A phenylalanine stands out on this surface of CTP synthetase from Halobacteriaceae, just past a proline and a glutamate where a loop turns into a helix. Several side chains of a 75-residue helical minibinder gather around it. None of these binders has been made or assayed, so structures and outcomes alike are computed.

Target sequence: MHALVVGGAGTDIADALEAEGVDVTRLEGVVSGDRLEDAGVADADLLVVADSNEATAVPVAHEHNPDIRTVAYTGDGVPEFIKGVLDLTVDPALLDATAVAEELAA

Starting binder: NNFSPLVKEFLARFREFLLEEGLAKSEKEADEIVDKAAELATPKDLKLFEYLVKNDNIDGMKALMKPAREYIINQ

That phenylalanine is target Phe81, and the binder meets the site mainly with helices 3 and 4. Every swap is in the binder, and each trial is compared with the incumbent, the best design so far.

## Trial 1: Proline at 48

What does p.Leu48Pro do in helix 3? It is expected to reduce affinity sharply. Leu48 rests against target Asn53, Thr56 and Pro79, whereas proline reaches only Pro79. Binder Lys44 also loses its hydrogen bond to the target Asp76 backbone, although binder Lys47 gains a salt bridge to that residue. Proline probably distorts the helix.

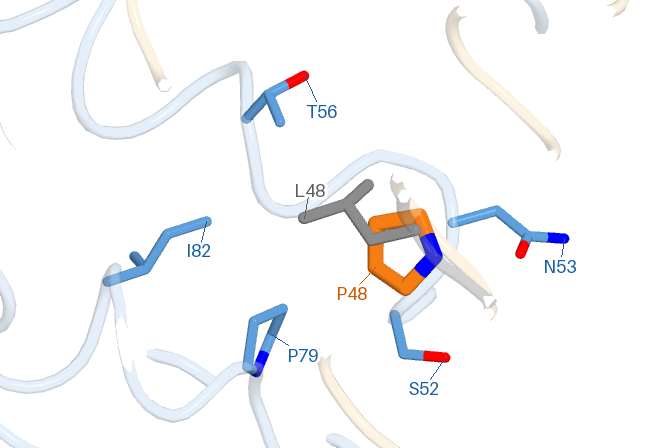
Binder p.Leu48Pro, with the old side chain gray, the new one orange, and target residues including Asn53, Thr56 and Pro79 blue. These views use one predicted model apiece and draw its polar contacts as dashes; the text goes by what most predictions agree on, which may be fewer bonds.

## Trial 2: Alanine at 48

How does p.Leu48Ala compare with the incumbent? It is predicted to be neutral, and leucine stays. Alanine also reaches only target Pro79, while binder Lys44 gains polar contacts with target Ser52 and Asp76. This suggests that proline's cost comes more from its backbone than from lost leucine contacts.

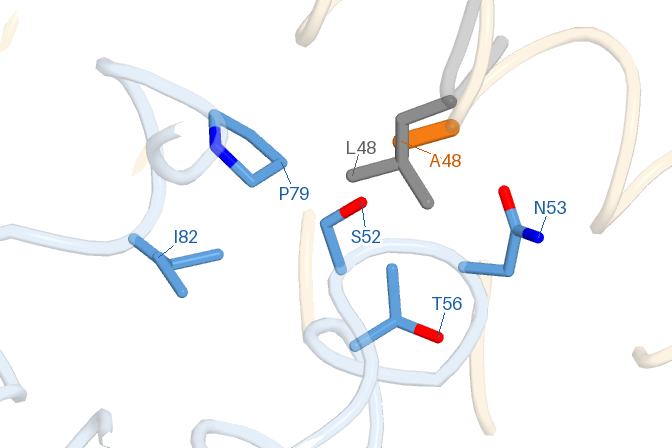
Binder p.Leu48Ala beside target Asn53, Thr56 and Pro79.

## Trial 3: Glycine at 40

Does p.Leu40Gly in helix 2 make a difference? The variant is less likely to bind, by the model. Both residues only graze target Phe81, so direct contacts do not explain it. Flexible glycine may weaken the helix.

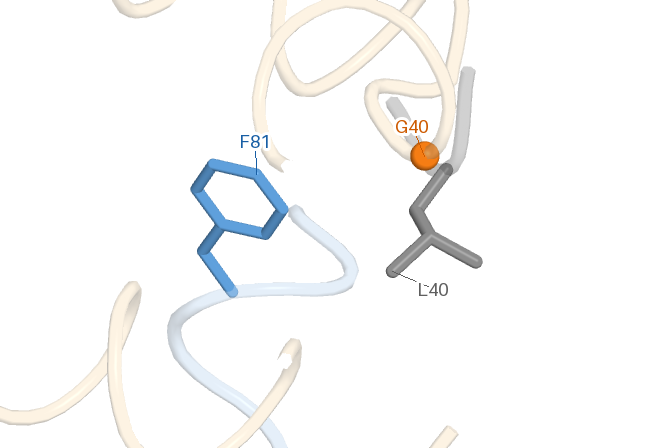
Binder p.Leu40Gly near target Phe81.

## Trial 4: Valine at 57

What follows from p.Asn57Val, in the loop between helices 3 and 4? The swap is predicted to be beneficial and joins the incumbent. Asn57 lies against target Val30, while valine only brushes target Val30 and Val31. Binder Asp59 newly meets target Ser32, so the benefit may come indirectly, from how the loop settles.

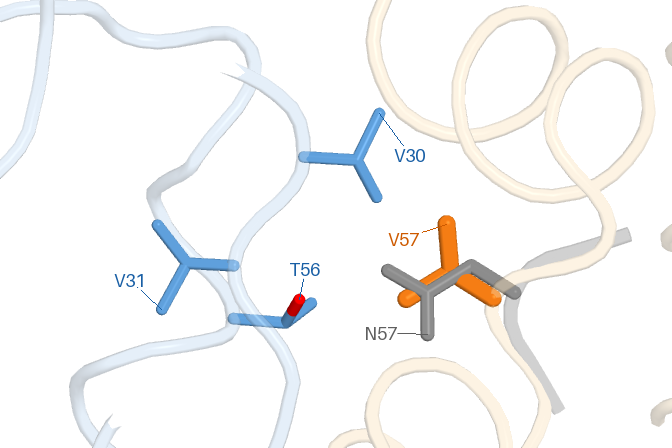
Binder p.Asn57Val with target Val30, Val31 and Thr56.

## Trial 5: Positions 63 and 64

How does helix 4 take p.Ala63Asn + p.Leu64Tyr? By the model, this design is far less likely to bind. Position 63 leaves target Pro59 and Val60 for His62. Position 64 keeps target Ile82 but trades Thr56 for Phe81, and helix 3 loses contacts with target Asn53 and Glu54. The larger side chains may shift the binder, though neither can be blamed alone.

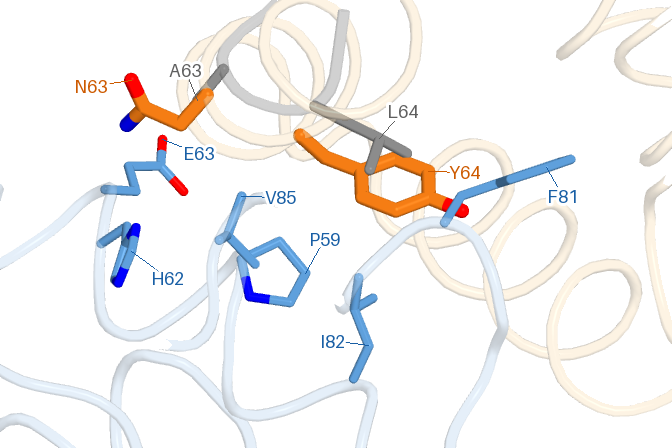
Binder p.Ala63Asn + p.Leu64Tyr, with the old binder laid onto the new pose, near target Pro59, His62, Phe81 and Ile82.

## Trial 6: Isoleucine at 68

What is the effect of p.Ala68Ile in helix 4? It is expected to enhance affinity and is carried forward. Both residues touch target Phe81, but isoleucine offers more nonpolar surface. Binder Leu40 and Ala41 now meet that residue as binder Ala37 eases away, suggesting a snugger pocket for the ring.

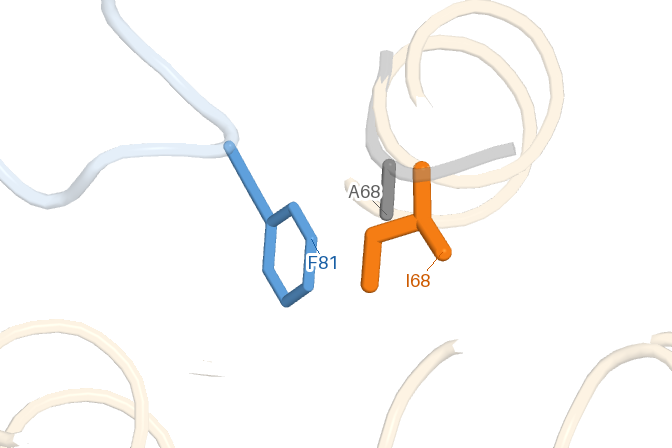
Binder p.Ala68Ile beside target Phe81.

## Trial 7: Methionine at 37

Does p.Ala37Met in helix 2 change the picture? Affinity is expected to stay about the same, so alanine remains. Methionine lies against target Phe81, which alanine hardly reaches. The ring may already be covered well enough.

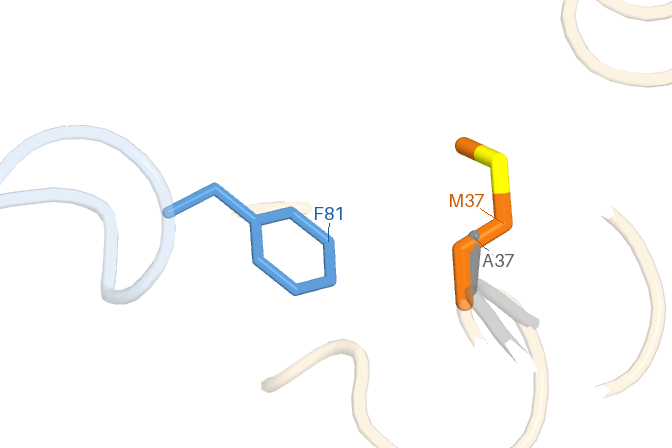
Binder p.Ala37Met next to target Phe81.

## Trial 8: Serine at 64

What happens with p.Leu64Ser? It is predicted to be strongly deleterious. Leu64 sits against target Thr56 and Ile82, which serine scarcely touches. Binder Leu48 picks up target Ile82, but a small polar side chain at 64 probably leaves this largely nonpolar patch poorly filled.

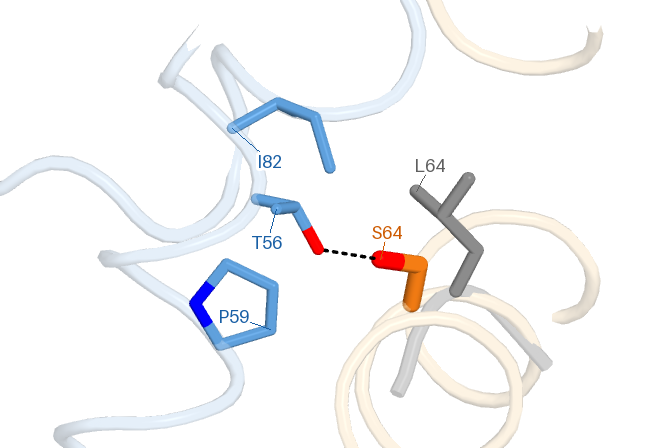
Binder p.Leu64Ser with target Thr56, Pro59 and Ile82.

## Trial 9: Tyrosine at 45

How does p.Asp45Tyr fare in helix 3? The swap is expected to reduce affinity greatly. Asp45 lies against target Pro79, Glu80 and Phe81 and hydrogen-bonds to the backbone of the latter two. Tyrosine touches all three but makes neither bond. A carboxylate suits the free backbone NH groups at the start of a helix, which probably explains the loss.

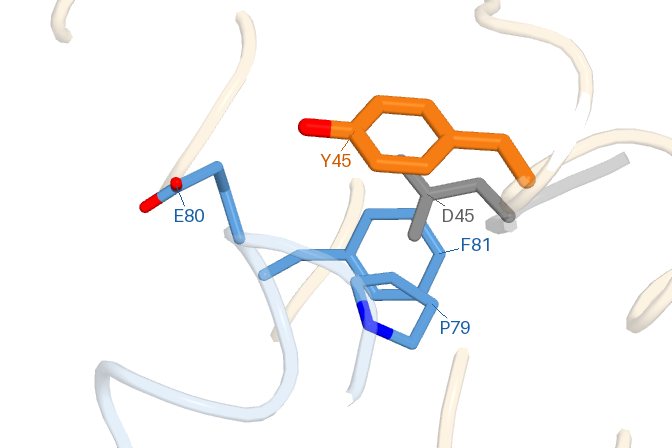
Binder p.Asp45Tyr beside target Pro79, Glu80 and Phe81.

## Trial 10: Positions 45 and 67

What comes of p.Asp45Pro + p.Pro67Asn? The pair is predicted to be highly deleterious. Proline at 45 lacks the hydrogen bonds to the backbone of target Glu80 and Phe81, and binder Tyr71 loses its own bond to Glu80. In helix 4, asparagine only skims target Val85, where Pro67 rests. The missing bonds are a plausible cause, but the swaps are not separated here.

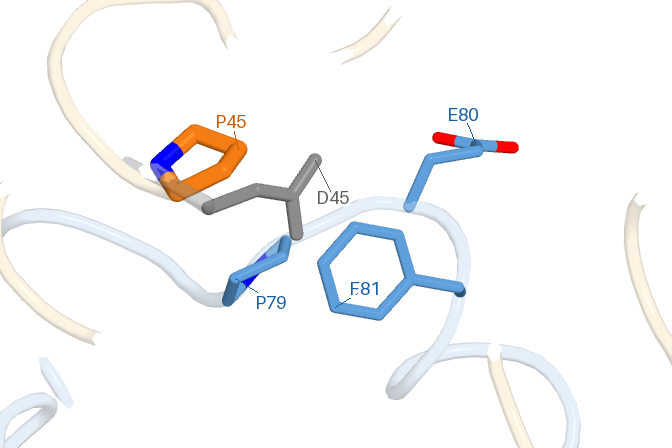
Binder p.Asp45Pro with target Pro79, Glu80 and Phe81.

## Trial 11: Valine at 64

Where does p.Leu64Val leave the design? It is less likely to bind, by the model. Valine keeps leucine's partners, target Thr56 and Ile82, so no lost contact explains this. A shorter nonpolar side chain may fill the space less fully, which fits the larger penalty for serine.

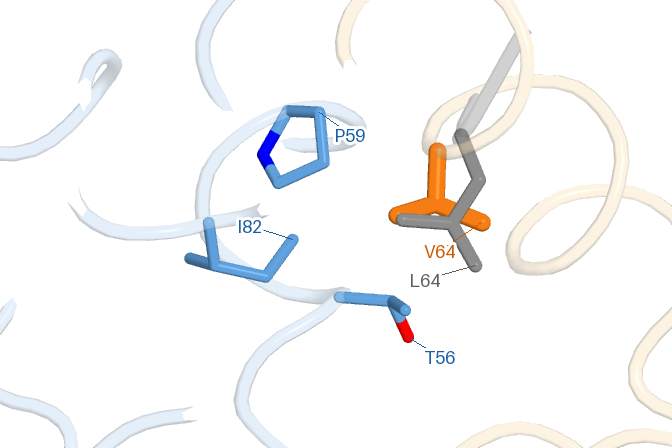
Binder p.Leu64Val near target Thr56, Pro59 and Ile82.

## Trial 12: Lysine at 45

What does p.Asp45Lys bring? It is expected to reduce affinity steeply. The variant cannot be placed reliably on the target, so its contacts are unknown. Lysine cannot accept the hydrogen bonds that aspartate takes from the backbone of target Glu80 and Phe81, a likely reason.

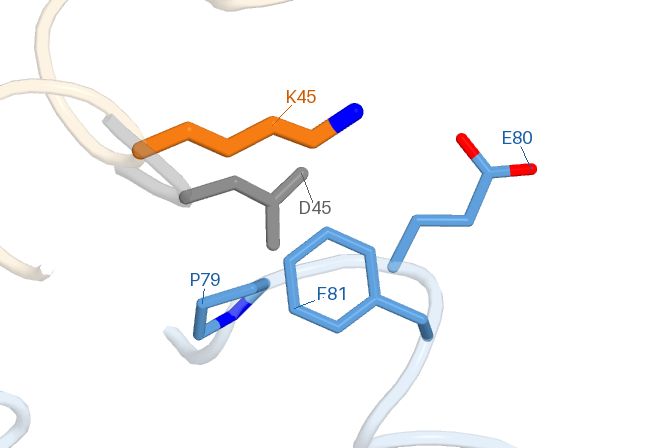
Binder p.Asp45Lys shown with target Pro79, Glu80 and Phe81.

## Trial 13: Positions 63 and 68

How does p.Ala63Arg + p.Ile68Met turn out? The model makes this variant much less likely to bind. Arginine keeps alanine's contacts with target Pro59 and Val60 and adds a salt bridge to target Glu63. Methionine, like isoleucine, touches target Phe81. These contacts do not explain the result, and either swap or both could be responsible.

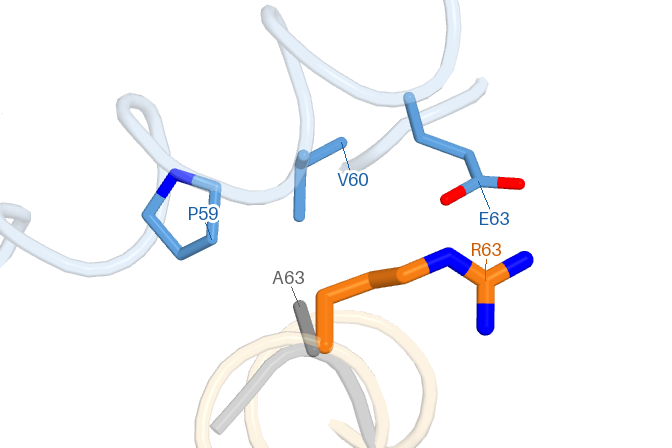
Binder p.Ala63Arg beside target Pro59, Val60 and Glu63.

## Trial 14: Positions 67 and 72

What does p.Pro67Val + p.Ile72Val do in helix 4? Together the swaps are predicted to be beneficial, and both enter the incumbent. Val67 keeps proline's contact with target Val85 and adds target Pro59, while binder Lys66 gains a salt bridge to target Glu63. Neither side chain at 72 touches the target consistently. Replacing proline may improve both helix and packing, but the credit belongs to the pair.

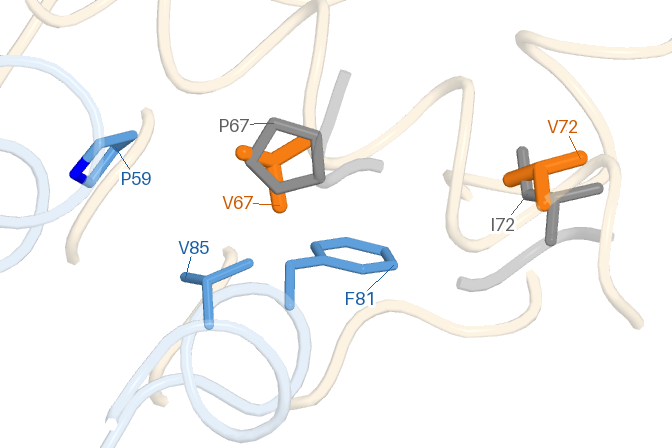
Binder p.Pro67Val + p.Ile72Val with target Pro59, Phe81 and Val85.

## Trial 15: Alanine at 59

Does p.Asp59Ala matter in helix 4? The prediction is neutral, and aspartate is retained. Asp59 touches target Ser32 and hydrogen-bonds to the target Gly33 backbone, whereas alanine just brushes target Gly33 and Val60. That bond seems to add little, perhaps because water can replace it.

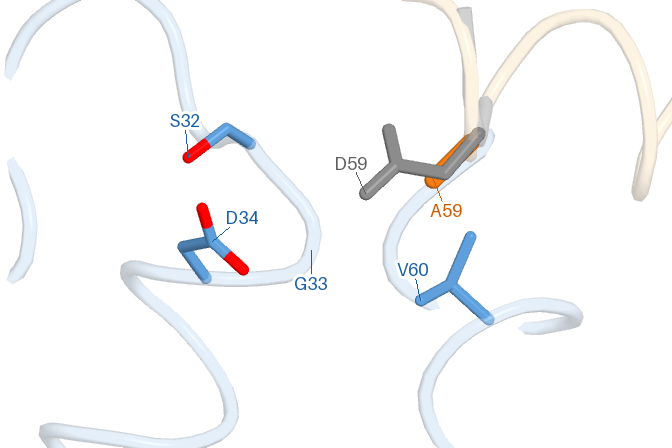
Binder p.Asp59Ala near target Ser32, Gly33 and Val60.

## Trial 16: Threonine at 68

What results from p.Ile68Thr? The variant is about as likely to bind, by the model, so isoleucine stays. Threonine still meets target Phe81, though binder Val67 loses contact with target Pro59. Threonine branches next to the backbone as isoleucine does, and that shape may be enough.

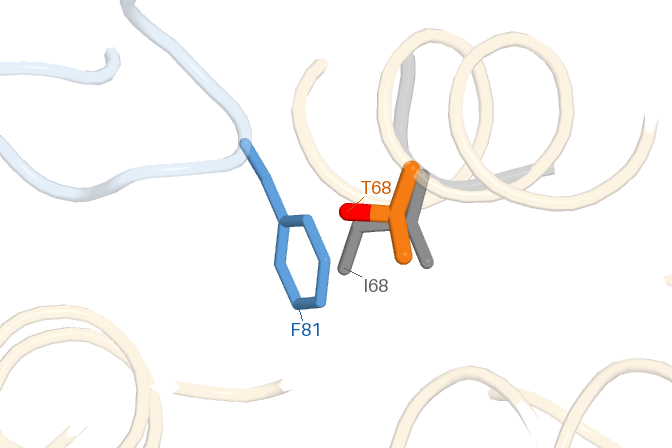
Binder p.Ile68Thr beside target Phe81.

## What the target wants

The best design carries p.Asn57Val + p.Pro67Val + p.Ala68Ile + p.Ile72Val and is far more likely to bind than the start, by the model.

Final binder: NNFSPLVKEFLARFREFLLEEGLAKSEKEADEIVDKAAELATPKDLKLFEYLVKNDVIDGMKALMKVIREYVINQ

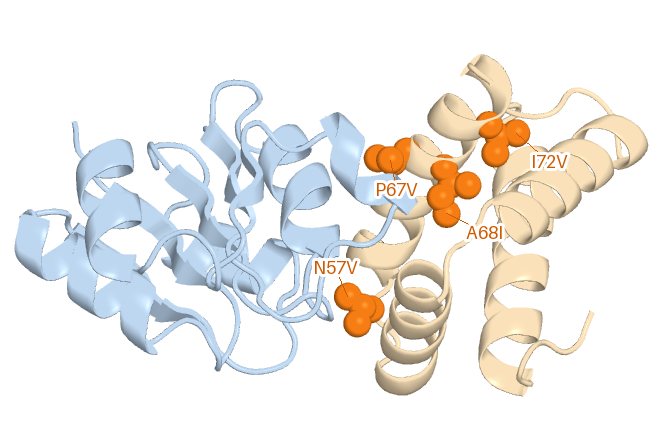
The whole final complex, with the target pale blue, the binder pale orange, and side chains that differ from the start as orange spheres.

The predictions favor two anchors on the binder. One is aspartate at 45, hydrogen-bonded to the backbone of target Glu80 and Phe81. The other is leucine at 64, filling the space against target Thr56 and Ile82.

Around target Phe81, they favor a mostly nonpolar pocket, formed by binder Leu40, Ala41, Phe49 and Tyr71 with a branched residue, isoleucine or threonine, at 68. They also favor valine at binder position 57 and the valine pair at 67 and 72. Binder positions 48 and 59 tolerate alanine, and methionine at 37 brings no clear gain.

The predictions argue against replacing binder Asp45, shrinking Leu64, or placing proline at 48 or glycine at 40. Alanine is the safer choice at binder position 63, although larger residues there are tried only alongside a second swap.